# Swapping side chains on a minibinder for a Methyloceanibacter DUF5333 protein

The target is a DUF5333 domain-containing protein from Methyloceanibacter, and the sequence used may cover just one domain.

Target sequence: MRLEARHFGLWGLLVAGAGLMGTQADAAISLAVALKNYYAEYEIVQQCARRSQLTVEDVETAGTAMAAIEKYYFGRDDGLNKAHLKNQAIADKNYSFKILERSGESGFRPYCQMSLNELLRKATEVGTPASTQ

The starting minibinder, 71 residues long: MAKSREEAEEELYSFLVSVAREVVETGNEDLIERKVREFKKRNPDLPSLAKSGRFMKFAIRLIIQELKKKQ

Folding the sequences together gives this model.
């Protein structure tokens, strides 16, 4: 309980408090798990493009966002194992698509958009040097 | 203990359907957040993306839409 007054986690350290992801969840999640989750969103975007639910341009935009996110996480821990995390992310993506396929076909496109948007949101949060904006 | 991936997938799907049915029956969408939170606590070993609260809530709402179409 202890140090939550610092609510420093995602939010107290200028990490860009995303909406109250809940209590200490981000502080308890390792950097490796967090980065793996963003790799999984990127895998989803790529699969969505293969299914014609997103465009090649969307994949390129997501790739730029993913690169910024990657830089942020490796800047915190340069010992993260990129290849291992990407492999785990592929497995996570496959699992999510299996559930989604059973939940309703009309959900593919909204889910694809949700994954793209989450990458864009995080990239903005970590300070994408998007120029003069 | 170590369930197969297929068993874990089925358990998650069954949970999502059960929540969706309860929402359709009661009209109370507020229970989604609580039920998802409780399920995550009970199932800490699920793959992290699949157990994401955002994903589960999205899937539940999608199933609600599908159930309403079939009624």
């Amino acid at each position: 309980m202890r140090l939550e007054a610092r609510h420093f986690g995602l939010w107290g350290l200028l990490v860009a408090g995303a909406g109250l992801m809940g209590t200490q969840a981000d502080a308890a999640i390792s950097l490796a798990v967090a980065l793996k989750n963003y790799y999984a969103e990127y895998e989803i975007v790529q699969q969505c493009a293969r299914r014609s639910q997103l465009t090649v341009e969307d994949v390129e935009t997501a790739g730029t966002a993913m690169a910024a996110i990657e830089k942020y996480y490796f800047g915190r821990d340069d010992g993260l194992n990129k290849a291992h995390l990407k492999n785990q992310a592929i497995a996570d993506k496959n699992y999510s698509f299996k559930i989604l396929e059973r939940s309703g076909e009309s959900g593919f496109r909204p889910y694809c958009q949700m994954s793209l948007n989450e990458l864009l949101r995080k990239a903005t949060e970590v300070g994408t040097p998007a120029s003069t904006q | 203990m170590a369930k197969s991936r297929e068993e874990a997938e089925e358990e998650l799907y069954s949970f999502l359907v059960s929540v969706a049915r309860e929402v359709v029956e009661t009209g109370n969408e507020d229970l989604i957040e609580r039920k998802v939170r409780e399920f995550k606590k009970r199932n800490p070993d699920l793959p992290s993306l699949a157990k994401s609260g955002r994903f589960m809530k999205f899937a539940i709402r999608l199933i609600i839409q599908e159930l309403k179409k079939k009624q």

The site is mostly helical, spanning target residues A91 to S115 and a neighboring patch from N37 to I44. The binder met it with helix 1, helix 3 and a loop. Structures and outcomes alike were computed, not measured, with each effect resting on how a model scored the interface.

Every variant was built on the incumbent, the best design so far, and compared with it. Swaps always refer to binder residues.

## A8→I + Y13→W

In helix 1, A8 grazed target Y95, while Y13 lay against target R102 and hydrogen-bonded to its backbone. Predicted binding was essentially unchanged, and the starting design stayed the incumbent. I8 found no steady partner. W13 still rested on R102 without the hydrogen bond, suggesting that a ring against the arginine was enough.

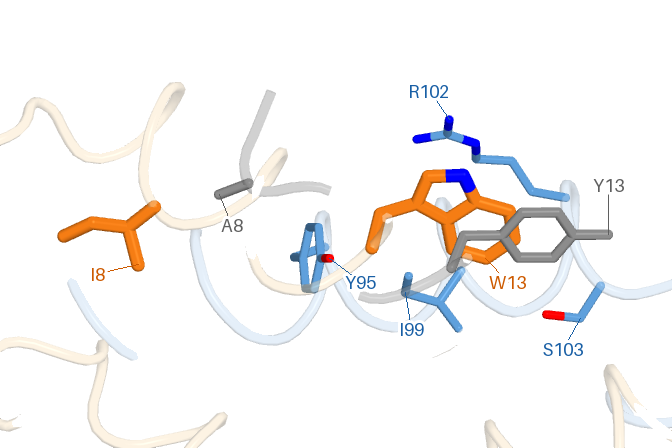
A8→I + Y13→W near target Y95, I99 and R102, with old side chains in gray, new ones in orange and target residues in blue. These views use one predicted model apiece and draw its polar contacts as dashes; only those that persist from model to model count as bonds in the text.

## Y13→K + P47→L

Y13 again gave up its ring, this time alongside P47, a loop residue that brushed target D92. The variant was far less likely to bind, by the model, which could not place it confidently. Lysine may have been repelled by R102, though losing the proline could also have loosened the loop.

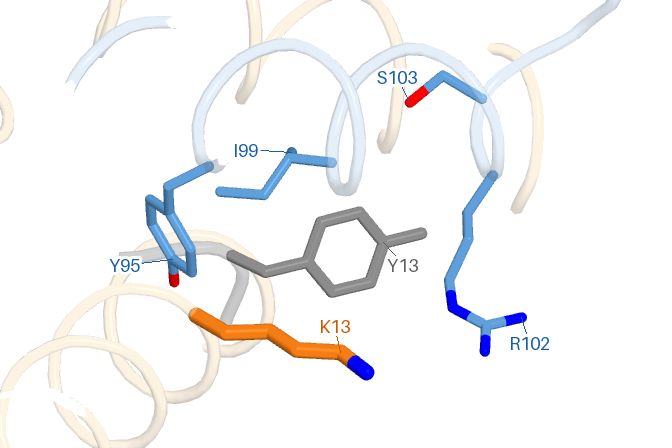
Y13→K beside target I99 and R102.

## R54→D + F58→P

In helix 3, R54 formed a salt bridge with target E41 and touched M114 and E118. F58 covered target L100, G107, P110, Y111 and M114. The pair was predicted to be deleterious, and no reliable pose emerged. Aspartate would face acidic neighbors and proline can disturb a helix, so either could be responsible.

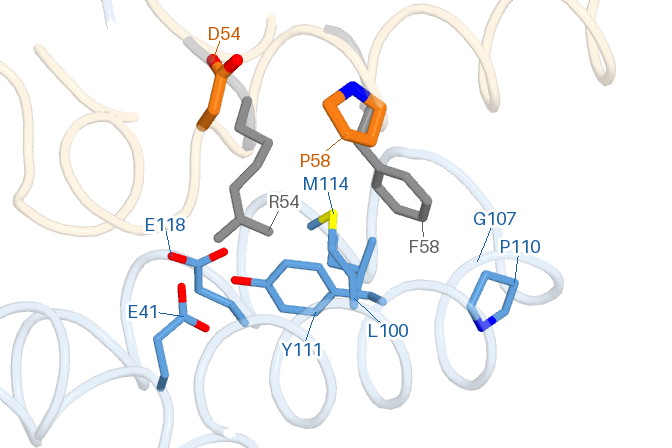
R54→D + F58→P overlaid on the incumbent's pose, near target E41, Y111 and M114.

## E10→V + L16→S

Helix 1's E10 made a salt bridge with target R102, and L16 just reached target I99. Predicted binding was sharply reduced, leaving the pose uncertain. Valine cannot pair with a charge, and serine may have weakened the hydrophobic packing around position 16.

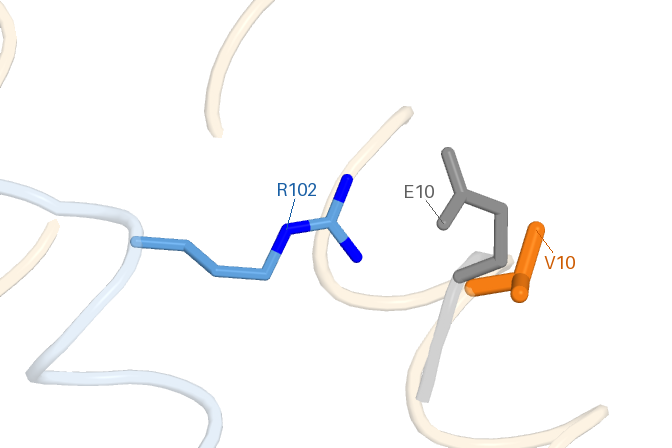
E10→V overlaid on the incumbent's pose, opposite target R102.

## L49→V + L62→H

L49, in the loop, leaned on target D92, while L62, in helix 3, sat over target S103 and G107. The swaps were predicted to be neutral and were not kept. V49 held the D92 contact, and H62 added hydrogen bonds to S103 and the target's G104 backbone. Binder F58 lost touch with G107, which may have offset those gains.

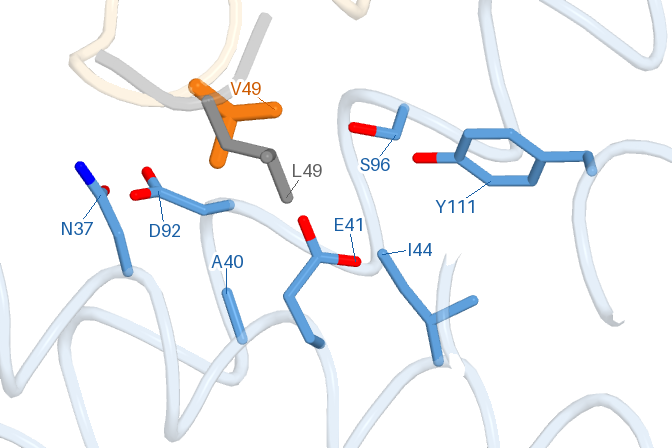
L49→V among target A40, I44 and D92.

## E9→I + Y13→F

Helix 1's E9 rested against target Y95 and K98, one turn from Y13 and its hold on R102. The variant scored about level with the incumbent, which stayed. I9 extended its contacts to target I99. F13 still packed on R102, again suggesting that tyrosine's hydroxyl was dispensable.

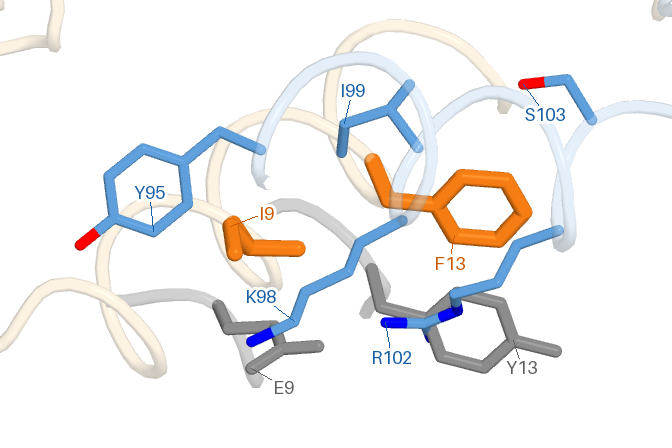
E9→I + Y13→F facing target Y95, K98, I99 and R102.

## Y13→A + R54→E

These swaps replaced the ring on target R102 and the salt bridge partner of target E41. The result was far inferior by the score, with no dependable pose. Alanine would leave R102 uncovered and glutamate would put like charges together, but their effects could not be separated.

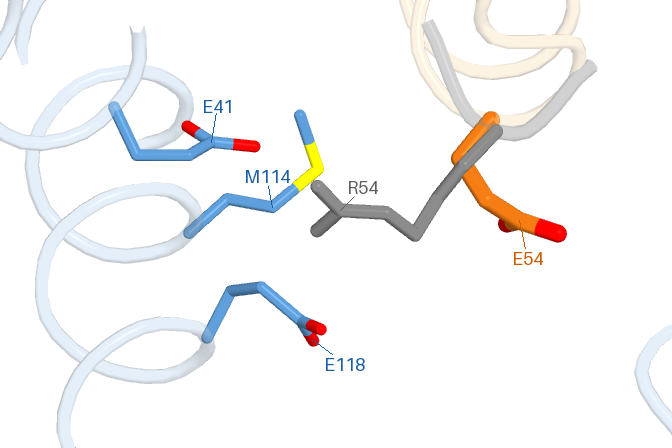
R54→E overlaid on the incumbent's pose, near target E41, M114 and E118.

## Y13→E + Q65→N

Y13, R102's partner, changed together with Q65, a helix 3 residue in glancing contact with target S106. Predicted binding was reduced, and the model was unsure where the binder sat. Glutamate could in principle pair with arginine, but charge apparently did not replace a flat ring. The shorter N65 may also have contributed.

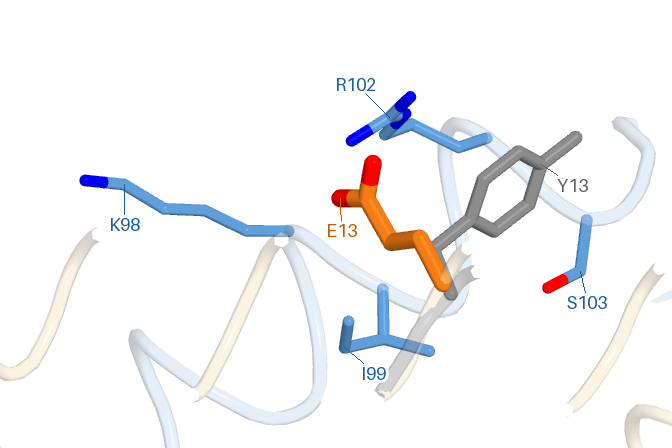
Y13→E overlaid on the incumbent's pose, beside target R102.

## E9→L + L49→Y

E9 had touched target Y95 and K98, and L49 had touched target D92. By the model, this variant was about as likely to bind as the incumbent, and it was set aside. L9 added target I99 and Y49 added Y95. However, the pose shifted and binder F58 left target G107 and M114, perhaps trading one set of contacts for another.

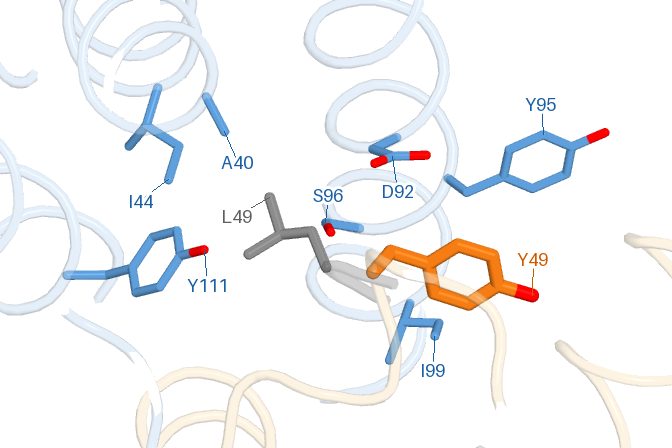
L49→Y near target D92, Y95 and Y111.

## E9→L + Y13→I

The same swap opposite target Y95 and K98 was now combined with isoleucine in place of the ring on R102. The effect was predicted to be strongly deleterious, and no pose was convincing. Because L9 had just been tolerated, I13 was the likelier cause. Hydrophobicity alone seemed insufficient there.

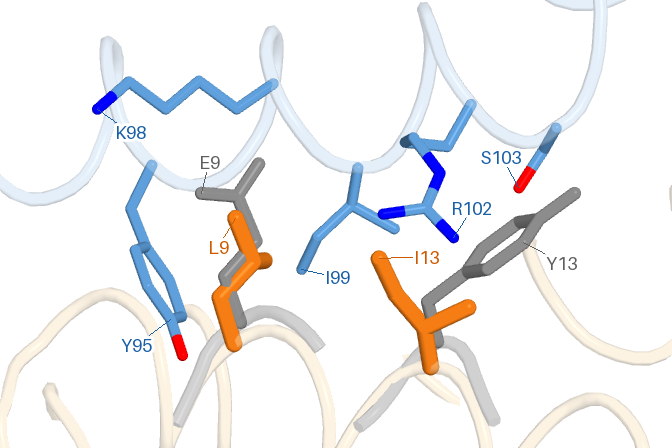
E9→L + Y13→I facing target Y95, K98, I99 and R102.

## E9→K + F58→G

E9 lay beside target K98, and F58 spread over the patch around target Y111. Predicted binding was greatly reduced, with no trustworthy placement. K9 would bring positive charge toward K98, and glycine may have made helix 3 too flexible.

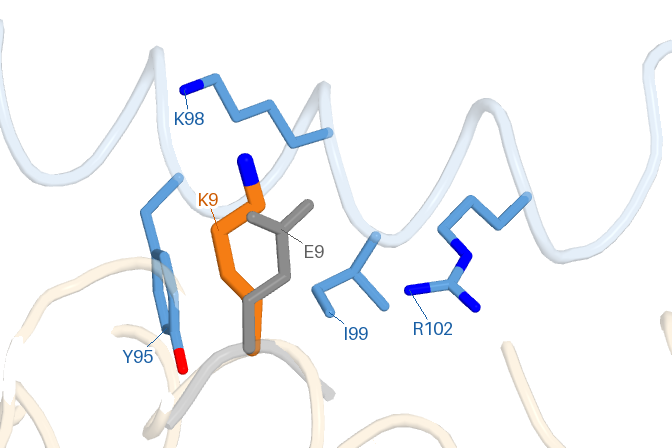
E9→K overlaid on the incumbent's pose, near target Y95, K98 and R102.

## L12→Q + L62→P

L12, in helix 1, packed against target I99, and L62 covered target S103 and G107. This variant was superior by the score and became the incumbent.

Q12 kept the I99 contact and hydrogen-bonded to target Y95. P62 nestled against S103, G104 and G107. Elsewhere, the backbone of binder A59 bonded to S103 and binder P47 settled on target D92, while F58 lost G107. Glutamine offers both a nonpolar stem and a polar tip, and compact proline may have let helix 3 approach the target's small residues more closely. Neither swap was tested alone.

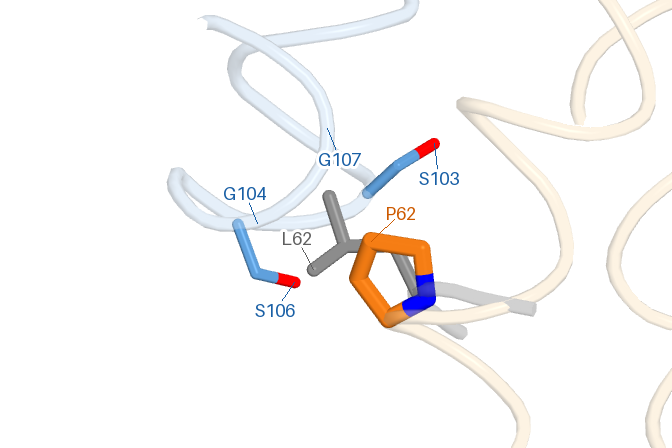
L62→P beside target S103, G104 and G107, with the old binder overlaid on the new pose.

## Q12→R + P62→R

Arginine replaced both Q12, which touched target Y95 and I99, and P62, which sat by target G104. The model judged the variant much less likely to bind and could not settle on a pose. R62 may have been too long for its spot, while R12 added positive charge to a helix facing target K98 and R102.

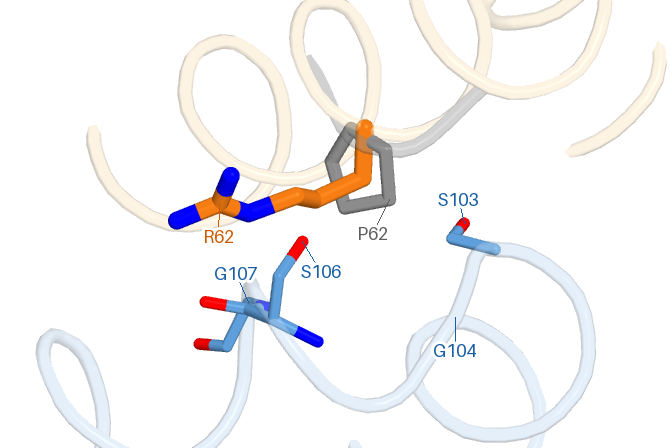
P62→R overlaid on the incumbent's pose, near target S103, G104 and G107.

## Q12→R + Q65→N

Q12 again lost its amide, the likely link to target Y95, and Q65 was shortened near target S106. The pair proved far inferior by the score and gave no confident placement. R12 was common to this variant and the previous one, making it a suspect, but N65 had also appeared in an inferior design.

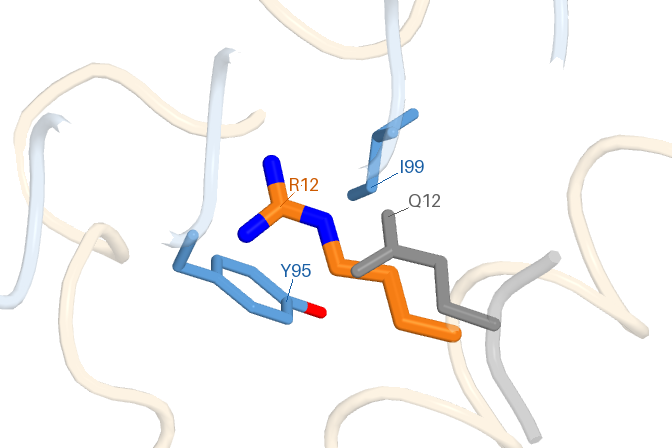
Q12→R next to target Y95 and I99.

## S48→Q + F58→S

The loop's S48 skimmed target N37, while F58 now packed on target P110, Y111 and M114. Predicted binding was improved, and both swaps were carried forward. Q48 still only skimmed N37, and S58 made faint contact with L100, G107, P110 and Y111. The contacts do not explain the gain, although the ring at 58 was evidently not required in this background.

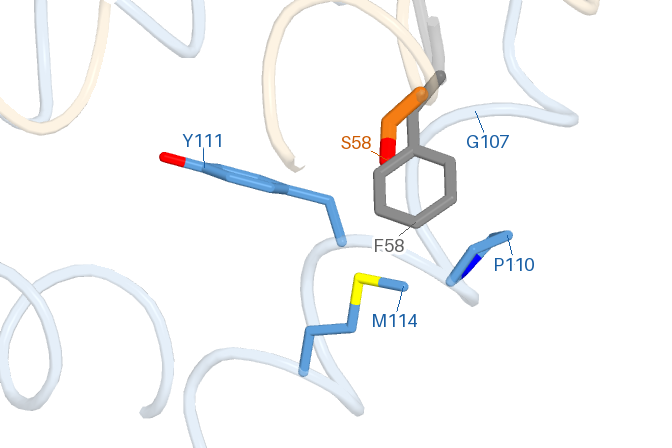
F58→S opposite target G107, P110, Y111 and M114.

## L46→F + S58→A

In the new incumbent, loop residue L46 packed on target Y95, and S58 lightly touched the patch around target Y111. These swaps were predicted to be highly deleterious. A58 packed on Y111, but F46 had no stable target contact. Binder A8 lost its packing and backbone hydrogen bond to Y95, and Q12 lost target I99. The bulkier F46 may have disturbed the fit around Y95, though A58 cannot be cleared.

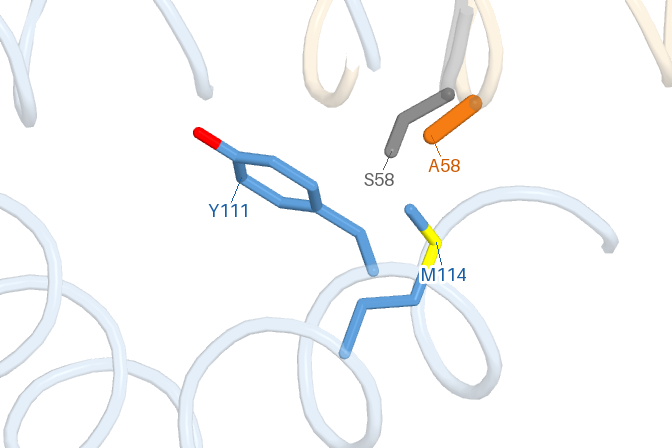
S58→A near target Y111 and M114, with the old binder overlaid on the new pose.

## L16→F + L49→I

L16 only grazed target I99, and L49 by now lay against target A40 and E41. The variant was more likely to bind, by the model, and took over as incumbent. F16 packed on I99. I49 contacted target A40, I44 and D92, and its backbone hydrogen-bonded to target Y111, while binder Q65 lost a hydrogen bond to target S106. Fuller nonpolar packing at either position could account for the gain.

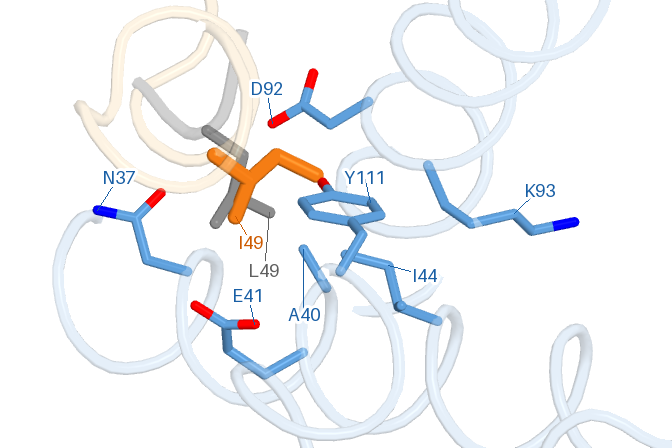
L49→I among target A40, I44, D92 and Y111.

## The final design

That variant was the overall best, carrying L12→Q + L16→F + S48→Q + L49→I + F58→S + L62→P. It was far superior to the start by the score, with a confidently predicted interface.

Final sequence: MAKSREEAEEEQYSFFVSVAREVVETGNEDLIERKVREFKKRNPDLPQIAKSGRFMKSAIRPIIQELKKKQ

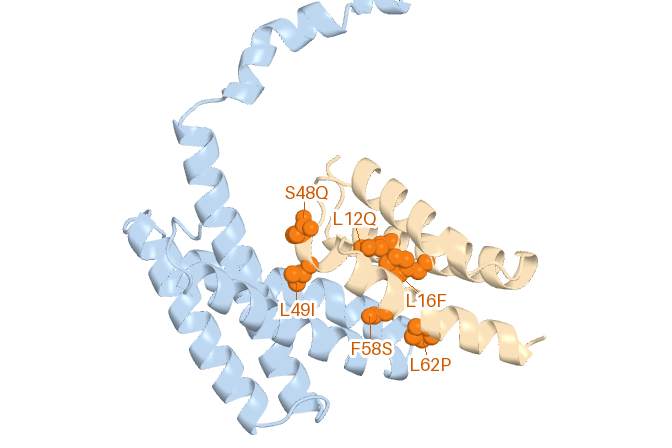
The final complex, with the target in pale blue, the binder in pale orange and changed side chains as orange spheres.

## What this target wants from a binder

The predictions favor a helix lying along target Y95, I99 and R102. Binder position 13 did best with an aromatic ring against R102, next to the salt bridge from E10. Glutamine at 12 bridged Y95 and I99, phenylalanine at 16 covered I99, and position 9 accepted glutamate or an aliphatic side chain. Binder R5, A8, L46 and A50 completed the packing around Y95.

Across the rest of the site, the model favors isoleucine at binder position 49 against target A40 and I44, arginine at 54 opposite target E41, and compact serine and proline at 58 and 62 near target G107 and G104. Binder F55, never varied, covered target S96, I99, L100 and Y111.

Since all swaps came in pairs, the warnings are inferences. The predictions discourage nonaromatic residues at binder position 13, acids at 54, positive charges at 9, 12 or 62, and extra bulk at 46. Position 58 calls for care, because glycine, alanine and proline there each appeared in inferior variants.